An arginine, set in a short loop between a glycine and a phenylalanine, was the most distinctive residue of the site on the target, an NlpC/P60 domain-containing protein from Aeromonas. The binder was an antibody Fv.

Target sequence: MVNCDDLIGTRFEYGGRTPGVALDCYGLLMELYRRAYGISLPDYSSPTSAAEISALMRGQLHLWRPVEDVEPGVVLFMRLGRFTHVAMYLGDDEFIHTSEVTGGVCRERLSNWINRIEGLYRYAAQNPTDHPVCDHQEPSGP

Starting Fv: VH: QITLKESGPTLVKPTQTLTLTCTFSGFSLNEIGLETSWIRQPPGKALEWLALIDYSDEKANNPSLKSRLTVTKDTSKNQVVLTMTNMDPVDTATYYCARTGDLDELDYWGQGTLVTVSS VL: DIQMTQSPSSLSTSVGDRVTITCRASQGSRFSYAWYQQKPGKAPKLLIYEVNTLQSGVASRFSGSGSGTDFTFTISSLQPEDVATYFCQQLYGDTYTFGQGTKLEIK

Backbone model:
Amino acid sequence: MVNCDDLIGTRFEYGGRTPGVALDCYGLLMELYRRAYGISLPDYSSPTSAAEISALMRGQLHLWRPVEDVEPGVVLFMRLGRFTHVAMYLGDDEFIHTSEVTGGVCRERLSNWINRIEGLYRYAAQNPTDHPVCDHQEPSGP
Amino acid sequence: QITLKESGPTLVKPTQTLTLTCTFSGFSLNEIGLETSWIRQPPGKALEWLALIDYSDEKANNPSLKSRLTVTKDTSKNQVVLTMTNMDPVDTATYYCARTGDLDELDYWGQGTLVTVSS
Amino acid sequence: DIQMTQSPSSLSTSVGDRVTITCRASQGSRFSYAWYQQKPGKAPKLLIYEVNTLQSGVASRFSGSGSGTDFTFTISSLQPEDVATYFCQQLYGDTYTFGQGTKLEIK
């Protein structure tokens, strides 16, 4: 489980790379990979549009290994309008993403988006048995 | 209430350039996530998608026609313009503009305008 | 090239009958699929999007289903006002592709 509670509400901005200030969907993925796996994903020129992000992701697909199962920490390649969009599955039918449409980082129910899934991936340099190293911030029950 | 309306010439000659305008009311072309498509339909035949432009000026064209098509928008007039070069009698069709919603659905269409290409 | 093959091209049946129209996409998944109704002299009207989601204000007798490359549109009980041509549509990449249409008539 990736702890992402402090990221919720971070404003969307193309090229955003700063948690709590602004993130785009790839910048969010970079931060989640740093937190969950200690991996620094490649950073590229500051994109200015959904089309540029989509082109970057499609051009980098060779760095990503397809997986068959939806498990916590798996990257979701999704359709958002006509563009490729990226998100991370958190478990319990939830994923985290950000886009210009949402305006900021939020959680969504995967079951409501299942028809948008184009593929499931992990970063190819990632250990196949890696699990996210962080916990939910949910309070313990009494 | 949301409406779209196509305007432009109804008769053009072969080799001429067609220019059509779509005028919107009830929403802004700057609404994030929205796009405008142009679609045509020859009499009695199937619909054919031509081109789109989105809220951020990103564009896409039907690959079989892309050298002939230009799409632009003027947000101050709430208008989208299609230009199609080198018209031929086979391009005779009803031309529609339509709005694409957040889920890629073409949810609002104009009434269409018949463009006849003949000498 | 992406193609949508729609079947049948025309259909004549009776009020109250179940109507089924099918589409096959030439390319695999990664789809947005929709169904449109077009009456003579009118623009198409969206009925169903995302394979099986009914557009607001559309009668519940209309439905859609399918997966992979095979998609089906159904009218559970045909009404006189349903006489129209029906089109399926796919979005693949940034290209919209329509089926050739099915003309529906009442006997």

All structures and effects on binding were computed rather than measured, and they may be mistaken. Each step was compared with the parent sequence, the best design up to that point, and substitutions were carried forward only if they improved on it. Numbering is sequential along each chain.

## Step 1

Heavy-chain Ser56→Glu scored below the parent sequence. It added a negative charge to CDR-H2, but neither Fv could be placed reliably on the target, so no contact explained the result.

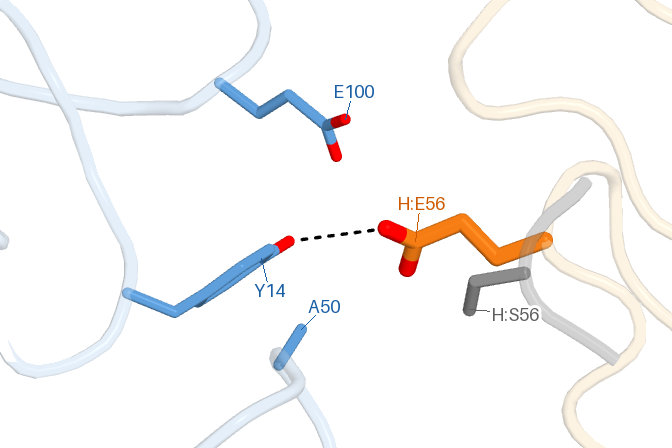
Heavy-chain Ser56→Glu, with the old side chain in gray, the new one in orange and target Tyr14, Ala50 and Glu100 in blue. Throughout, dashed lines are the polar contacts of just the one model drawn; the text counts only contacts that most of the models share.

## Step 2

Heavy-chain Leu52→Gln/Asp104→Glu was predicted to weaken binding. The pair made a CDR-H2 position polar and lengthened an acidic side chain in CDR-H3, and the binding mode remained uncertain.

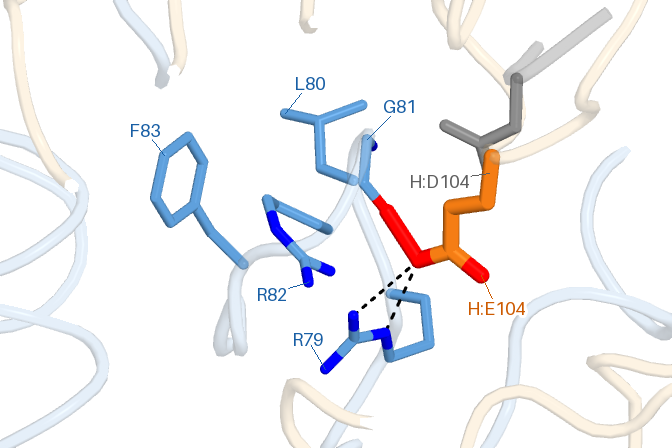
Heavy-chain Asp104→Glu with target residues Arg79 to Phe83.

## Step 3

With light-chain Asp94→Trp, the modelled interaction got weaker. Exchanging a small acid in CDR-L3 for a large aromatic ring produced no dependable pose from which to infer a cause.

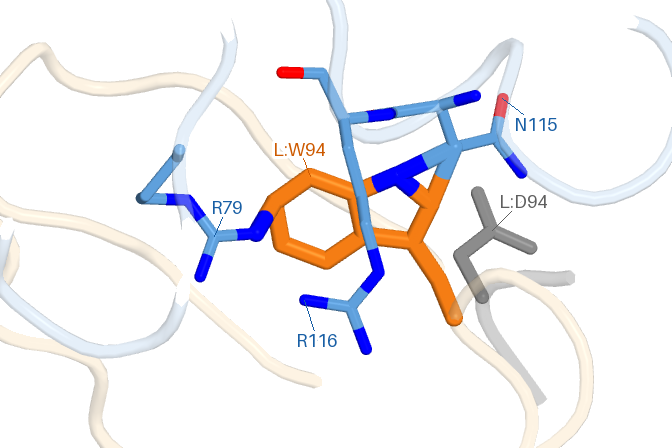
Light-chain Asp94→Trp with target Arg79, Asn115 and Arg116, the earlier Fv superimposed on the new pose.

## Step 4

Light-chain Gly93→Ile/Asp94→Arg was expected to reduce affinity. CDR-L3 gained bulk and one of its charges was reversed, but the placement of the Fv was still too doubtful to interpret.

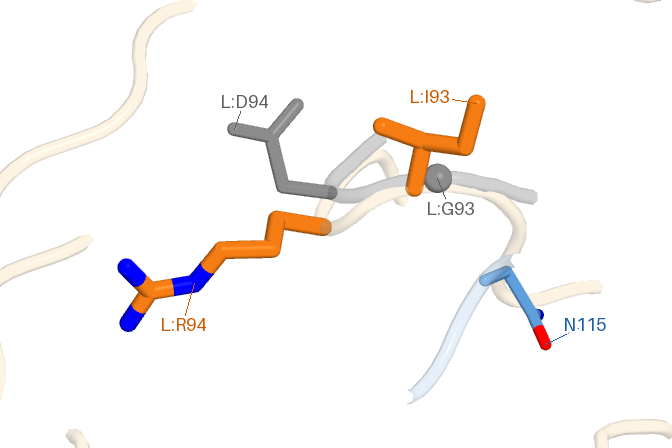
Light-chain Gly93→Ile/Asp94→Arg with target Asn115, the earlier Fv overlaid on the new pose.

## Step 5

Heavy-chain Gly33→Asp/Tyr55→Thr with light-chain Arg30→Ser scored below the parent sequence, which was still the starting Fv. The substitutions made the binding loops more negative overall and removed an aromatic ring, without yielding trustworthy contacts.

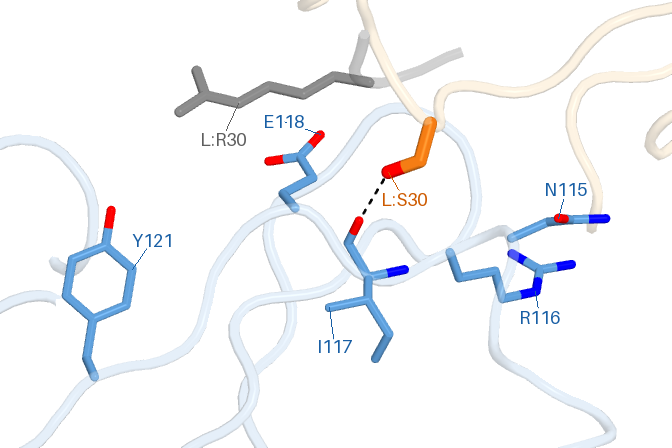
Light-chain Arg30→Ser with target Asn115, Arg116, Ile117, Glu118 and Tyr121.

## Step 6

Heavy-chain Ile32→Val with light-chain Ser32→Ala was predicted to strengthen binding, and both were carried forward. The Fv now adopted a credible pose, with heavy-chain Val32 in CDR-H1 against target Glu100 and Val101, and light-chain Ala32 in CDR-L1 against target Arg79. Compact nonpolar side chains may have fitted these surfaces more easily, although the two effects could not be separated.

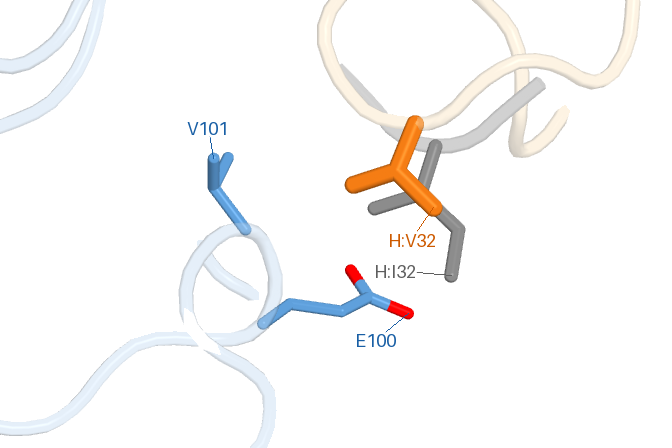
Heavy-chain Ile32→Val with target Glu100 and Val101.

## Step 7

Light-chain Leu91→Phe scored far below the parent sequence. The CDR-L3 leucine had rested against target Arg82, and with phenylalanine the complex no longer had a reliable arrangement. The larger, rigid ring probably could not be accommodated beside the arginine.

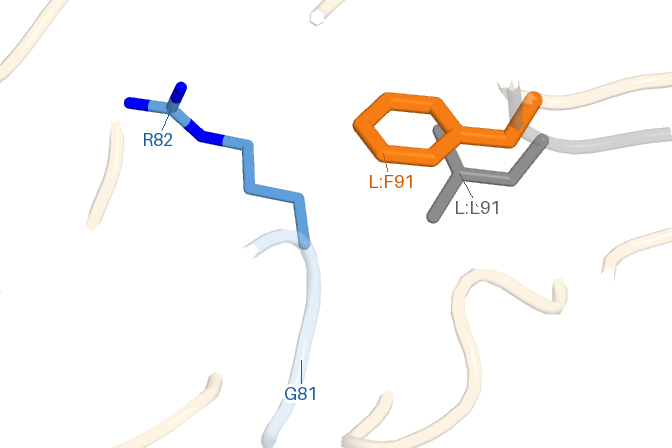
Light-chain Leu91→Phe with target Gly81 and Arg82.

## Step 8

Heavy-chain Asp104→Gln with light-chain Gly93→Asp/Asp94→Gln left predicted binding about unchanged and was not kept. Heavy-chain Gln104 still lay against target Gly81 but lacked the salt bridge to target Arg79. Light-chain Asp93 formed a new salt bridge with target Arg58, while light-chain Gln94 replaced the salt bridge to target Arg82 with a hydrogen bond. Light-chain Asn52 also lost its hydrogen bond to target Asn115. The new ion pair may have offset these losses.

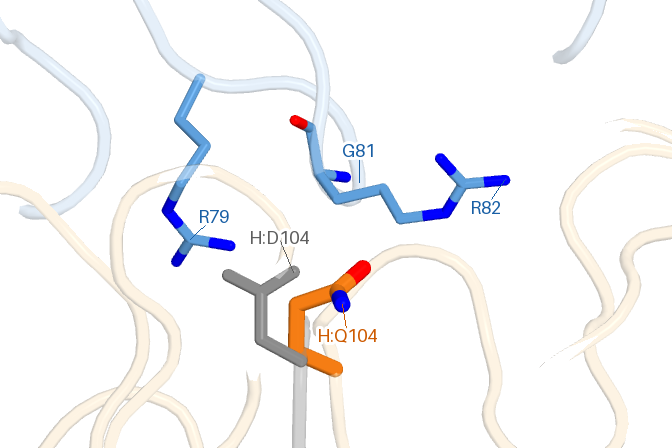
Heavy-chain Asp104→Gln with target Arg79, Gly81 and Arg82.

## Step 9

Heavy-chain Glu58→Asp/Asp102→Leu with light-chain Phe31→Asn was predicted to stabilize the complex and became the parent sequence. In CDR-H3, Leu102 preserved the main-chain hydrogen bond with target Gly81 and added packing against target Leu80 and Val101, nonpolar neighbours that generally suit leucine better than aspartate. Heavy-chain residue 58 remained at the margin of the interface, and light-chain Asn31 only grazed target Asn115, where the phenylalanine had packed. The leucine was a plausible source of the gain, but it was not tested alone.

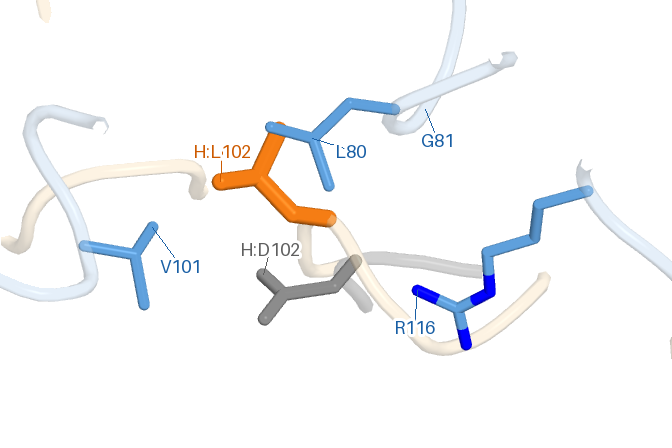
Heavy-chain Asp102→Leu with target Leu80, Gly81, Val101 and Arg116.

## Step 10

After heavy-chain Gly101→Thr, the modelled interaction got stronger, and the substitution was retained. Neither residue made lasting contact with the target, but the adjacent heavy-chain Leu102 gained a backbone hydrogen bond to target Arg116. Threonine allows less backbone freedom than glycine and may have helped indirectly by shaping CDR-H3.

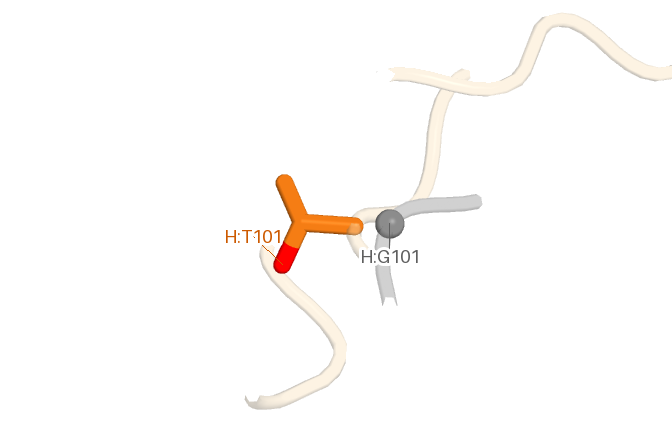
Heavy-chain Gly101→Thr, with no target residue near enough to be shown.

## Step 11

Heavy-chain Ser56→Glu, repeated in this new background, scored about level with the parent sequence and was dropped. Unlike serine, the glutamate reached the target, packing against its Tyr14 and Ser49 and hydrogen bonding to its Tyr14 and Ala50 backbone. The carboxylate also came close to target Glu100, and repulsion may have cancelled the benefit.

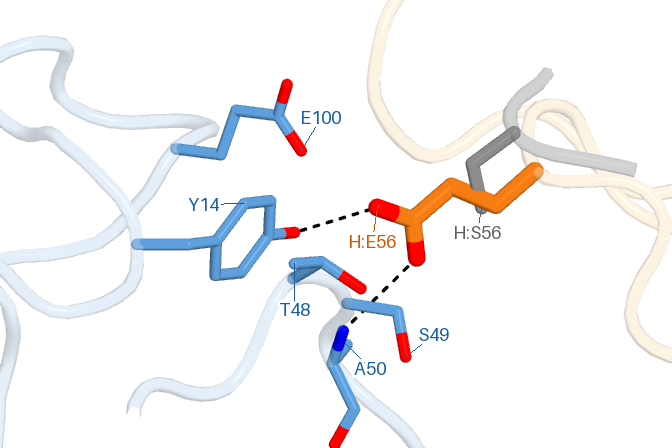
Heavy-chain Ser56→Glu with target Tyr14, Ser49, Ala50 and Glu100.

## Step 12

Heavy-chain Leu103→Glu with light-chain Gly93→Asn/Asp94→Asn made little difference to expected affinity and was not adopted. Heavy-chain residue 103 lost its packing against target Trp113 and its backbone hydrogen bond to target Arg116, and heavy-chain Leu102 no longer packed against target Phe83. Light-chain Asn93 made no persistent contact, while light-chain Asn94 met target Arg82 with a hydrogen bond instead of a salt bridge. The contacts did not explain why these losses were tolerated.

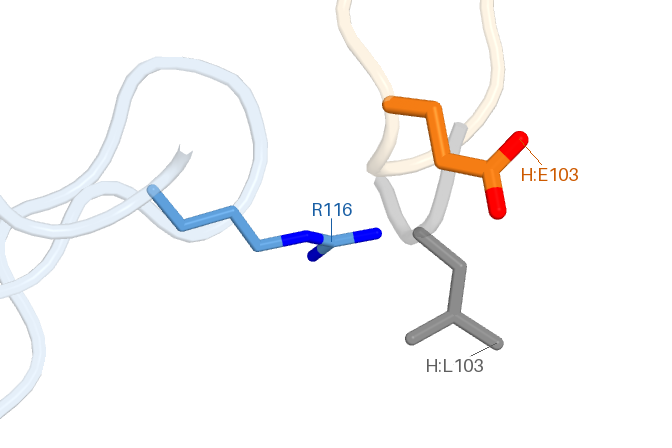
Heavy-chain Leu103→Glu with target Arg116, the earlier Fv superimposed on the new pose.

## Step 13

With heavy-chain Leu52→Ser/Tyr55→Asn, the modelled interaction stayed much the same, so the parent sequence stood. Heavy-chain Asn55 kept the hydrogen bond to target Glu100 without the tyrosine's packing. Target Arg82 lost its contact with heavy-chain residue 52 and its salt bridge to heavy-chain Asp54. Heavy-chain Asp58 perhaps compensated, gaining a backbone hydrogen bond to that arginine and packing against target Ala51.

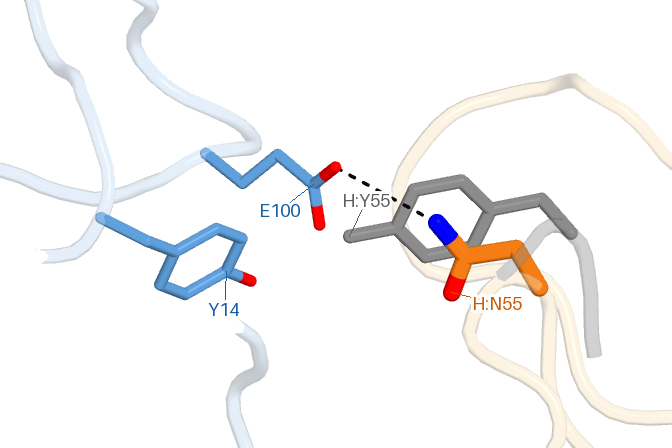
Heavy-chain Tyr55→Asn with target Tyr14 and Glu100.

## Step 14

Heavy-chain Leu102→Trp was expected to enhance affinity and was carried forward. Tryptophan kept the leucine's backbone hydrogen bonds and its contacts with target Leu80, Phe83 and Val101, and extended the packing to target Ala50 and Gly81. As the only substitution, it accounted for the gain, probably because the broad indole ring covered this nonpolar patch more fully.

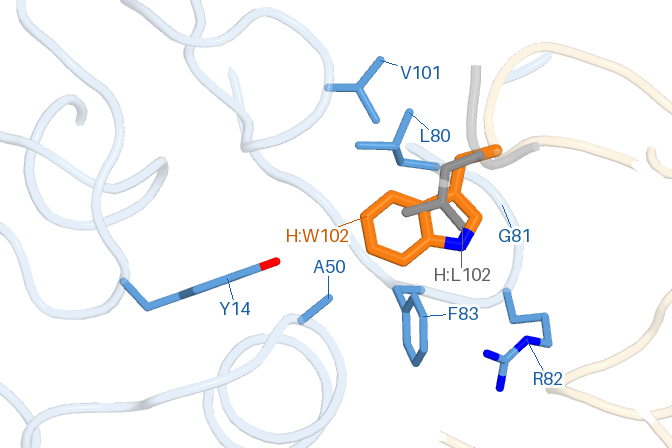
Heavy-chain Leu102→Trp with target Ala50, Leu80, Gly81, Phe83 and Val101.

## Step 15

Heavy-chain Asp58→Ile/Trp102→Phe/Leu103→Trp was predicted to destabilize the complex. In the parent sequence, heavy-chain Asp58 now formed a salt bridge with target Arg82, which isoleucine could not make. Heavy-chain Phe102 lacked the packing against target Ala50 and Gly81, and heavy-chain Trp103 lay against target Trp113 and Arg116 but not Val101. Light-chain Glu50 gained packing against target Arg116, while light-chain Asp94 lost its packing against target Arg82. The missing charge and the smaller ring at heavy-chain position 102 were both plausible causes.

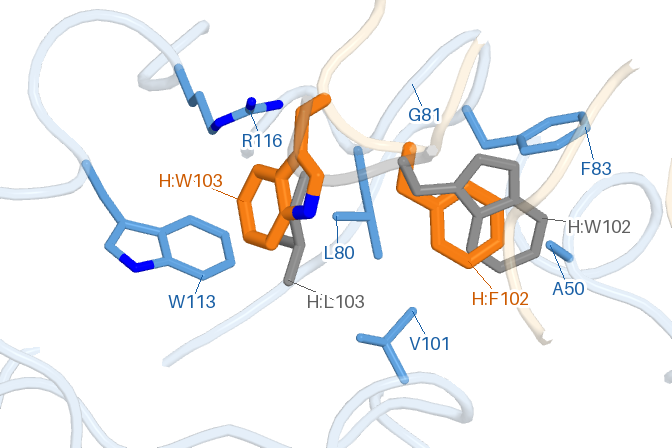
Heavy-chain Trp102→Phe/Leu103→Trp with target Ala50, Leu80, Phe83, Val101, Trp113 and Arg116.

## Step 16

Heavy-chain Asp58→Glu/Trp102→Tyr scored below the parent sequence. Glutamate conserved the charge yet lost the salt bridge to target Arg82, suggesting that side-chain length mattered. Tyrosine, like phenylalanine, failed to pack against target Ala50 and Gly81. Heavy-chain Leu103 also lost contact with target Val101, although light-chain Glu50 again gained packing against target Arg116. Neither substitution could be blamed individually.

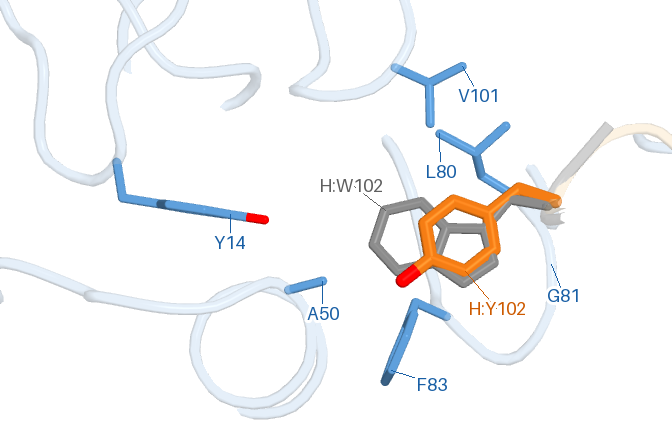
Heavy-chain Trp102→Tyr with target Ala50, Leu80, Gly81, Phe83 and Val101.

## Step 17

Heavy-chain Trp102→Pro/Leu103→Glu with light-chain Arg30→Asn was predicted to weaken binding. Proline retained only the main-chain hydrogen bond with target Gly81 and packing against target Val101. Heavy-chain Glu103 traded nonpolar contacts with target Val101 and Trp113 for a salt bridge to target Arg116. Light-chain residues 30 and 31 lost their hydrogen bonds to the target backbone at Glu118 and Asn115, and target Arg79 paired with heavy-chain Asp104 instead of light-chain Glu50. The new ion pairs apparently did not make up for the lost packing and hydrogen bonds.

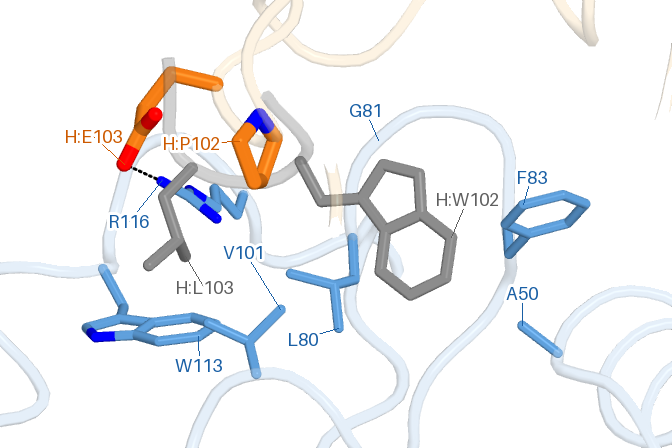
Heavy-chain Trp102→Pro/Leu103→Glu with target Leu80, Gly81, Phe83, Val101, Trp113 and Arg116.

## Final design

The best design was that of step 14, which scored far above the starting Fv and had an interface predicted with moderate confidence. It carried heavy-chain Ile32→Val/Glu58→Asp/Gly101→Thr/Asp102→Trp and light-chain Phe31→Asn/Ser32→Ala.

Final Fv: VH: QITLKESGPTLVKPTQTLTLTCTFSGFSLNEVGLETSWIRQPPGKALEWLALIDYSDDKANNPSLKSRLTVTKDTSKNQVVLTMTNMDPVDTATYYCARTTWLDELDYWGQGTLVTVSS VL: DIQMTQSPSSLSTSVGDRVTITCRASQGSRNAYAWYQQKPGKAPKLLIYEVNTLQSGVASRFSGSGSGTDFTFTISSLQPEDVATYFCQQLYGDTYTFGQGTKLEIK

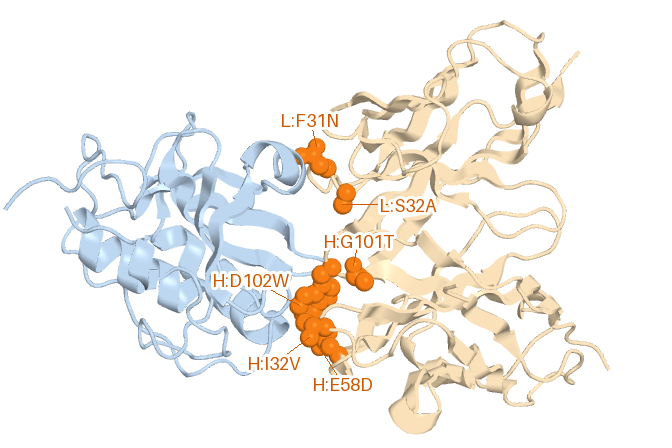
The final complex, with the target in pale blue, the Fv in pale orange and side chains that differ from the start as orange spheres.

The predictions favored a large hydrophobic residue at heavy-chain position 102, with tryptophan the best of those tried. It covered target Ala50, Leu80, Gly81, Phe83 and Val101, and its backbone bonded to target Gly81 and Arg116. Beside it, heavy-chain Thr101 was preferred to glycine, and heavy-chain Leu103 lay against target Val101 and Trp113. Small nonpolar residues at position 32 of both Fv chains were favored as a pair.

Around this patch, the preferred design met the target's arginines with acids. Heavy-chain Glu35, Asp54 and Asp58 formed salt bridges with target Arg82, which was flanked by heavy-chain Leu52 and light-chain Leu91, while light-chain Glu50 paired with target Arg79 and Arg116. Hydrogen bonds linked heavy-chain Tyr55 to target Glu100, light-chain Arg30 to target Glu118, and light-chain Asn31 and Asn52 to target Asn115. Not every contact appeared essential, since some combinations altering heavy-chain positions 52, 55 or 103, or light-chain positions 93 and 94, were tolerated once the pose was established.

The predictions argued most strongly against phenylalanine at light-chain position 91. They also disfavored combinations that shrank heavy-chain Trp102 while replacing heavy-chain Asp58 or Leu103, and they showed no net benefit from placing an acid beside target Glu100.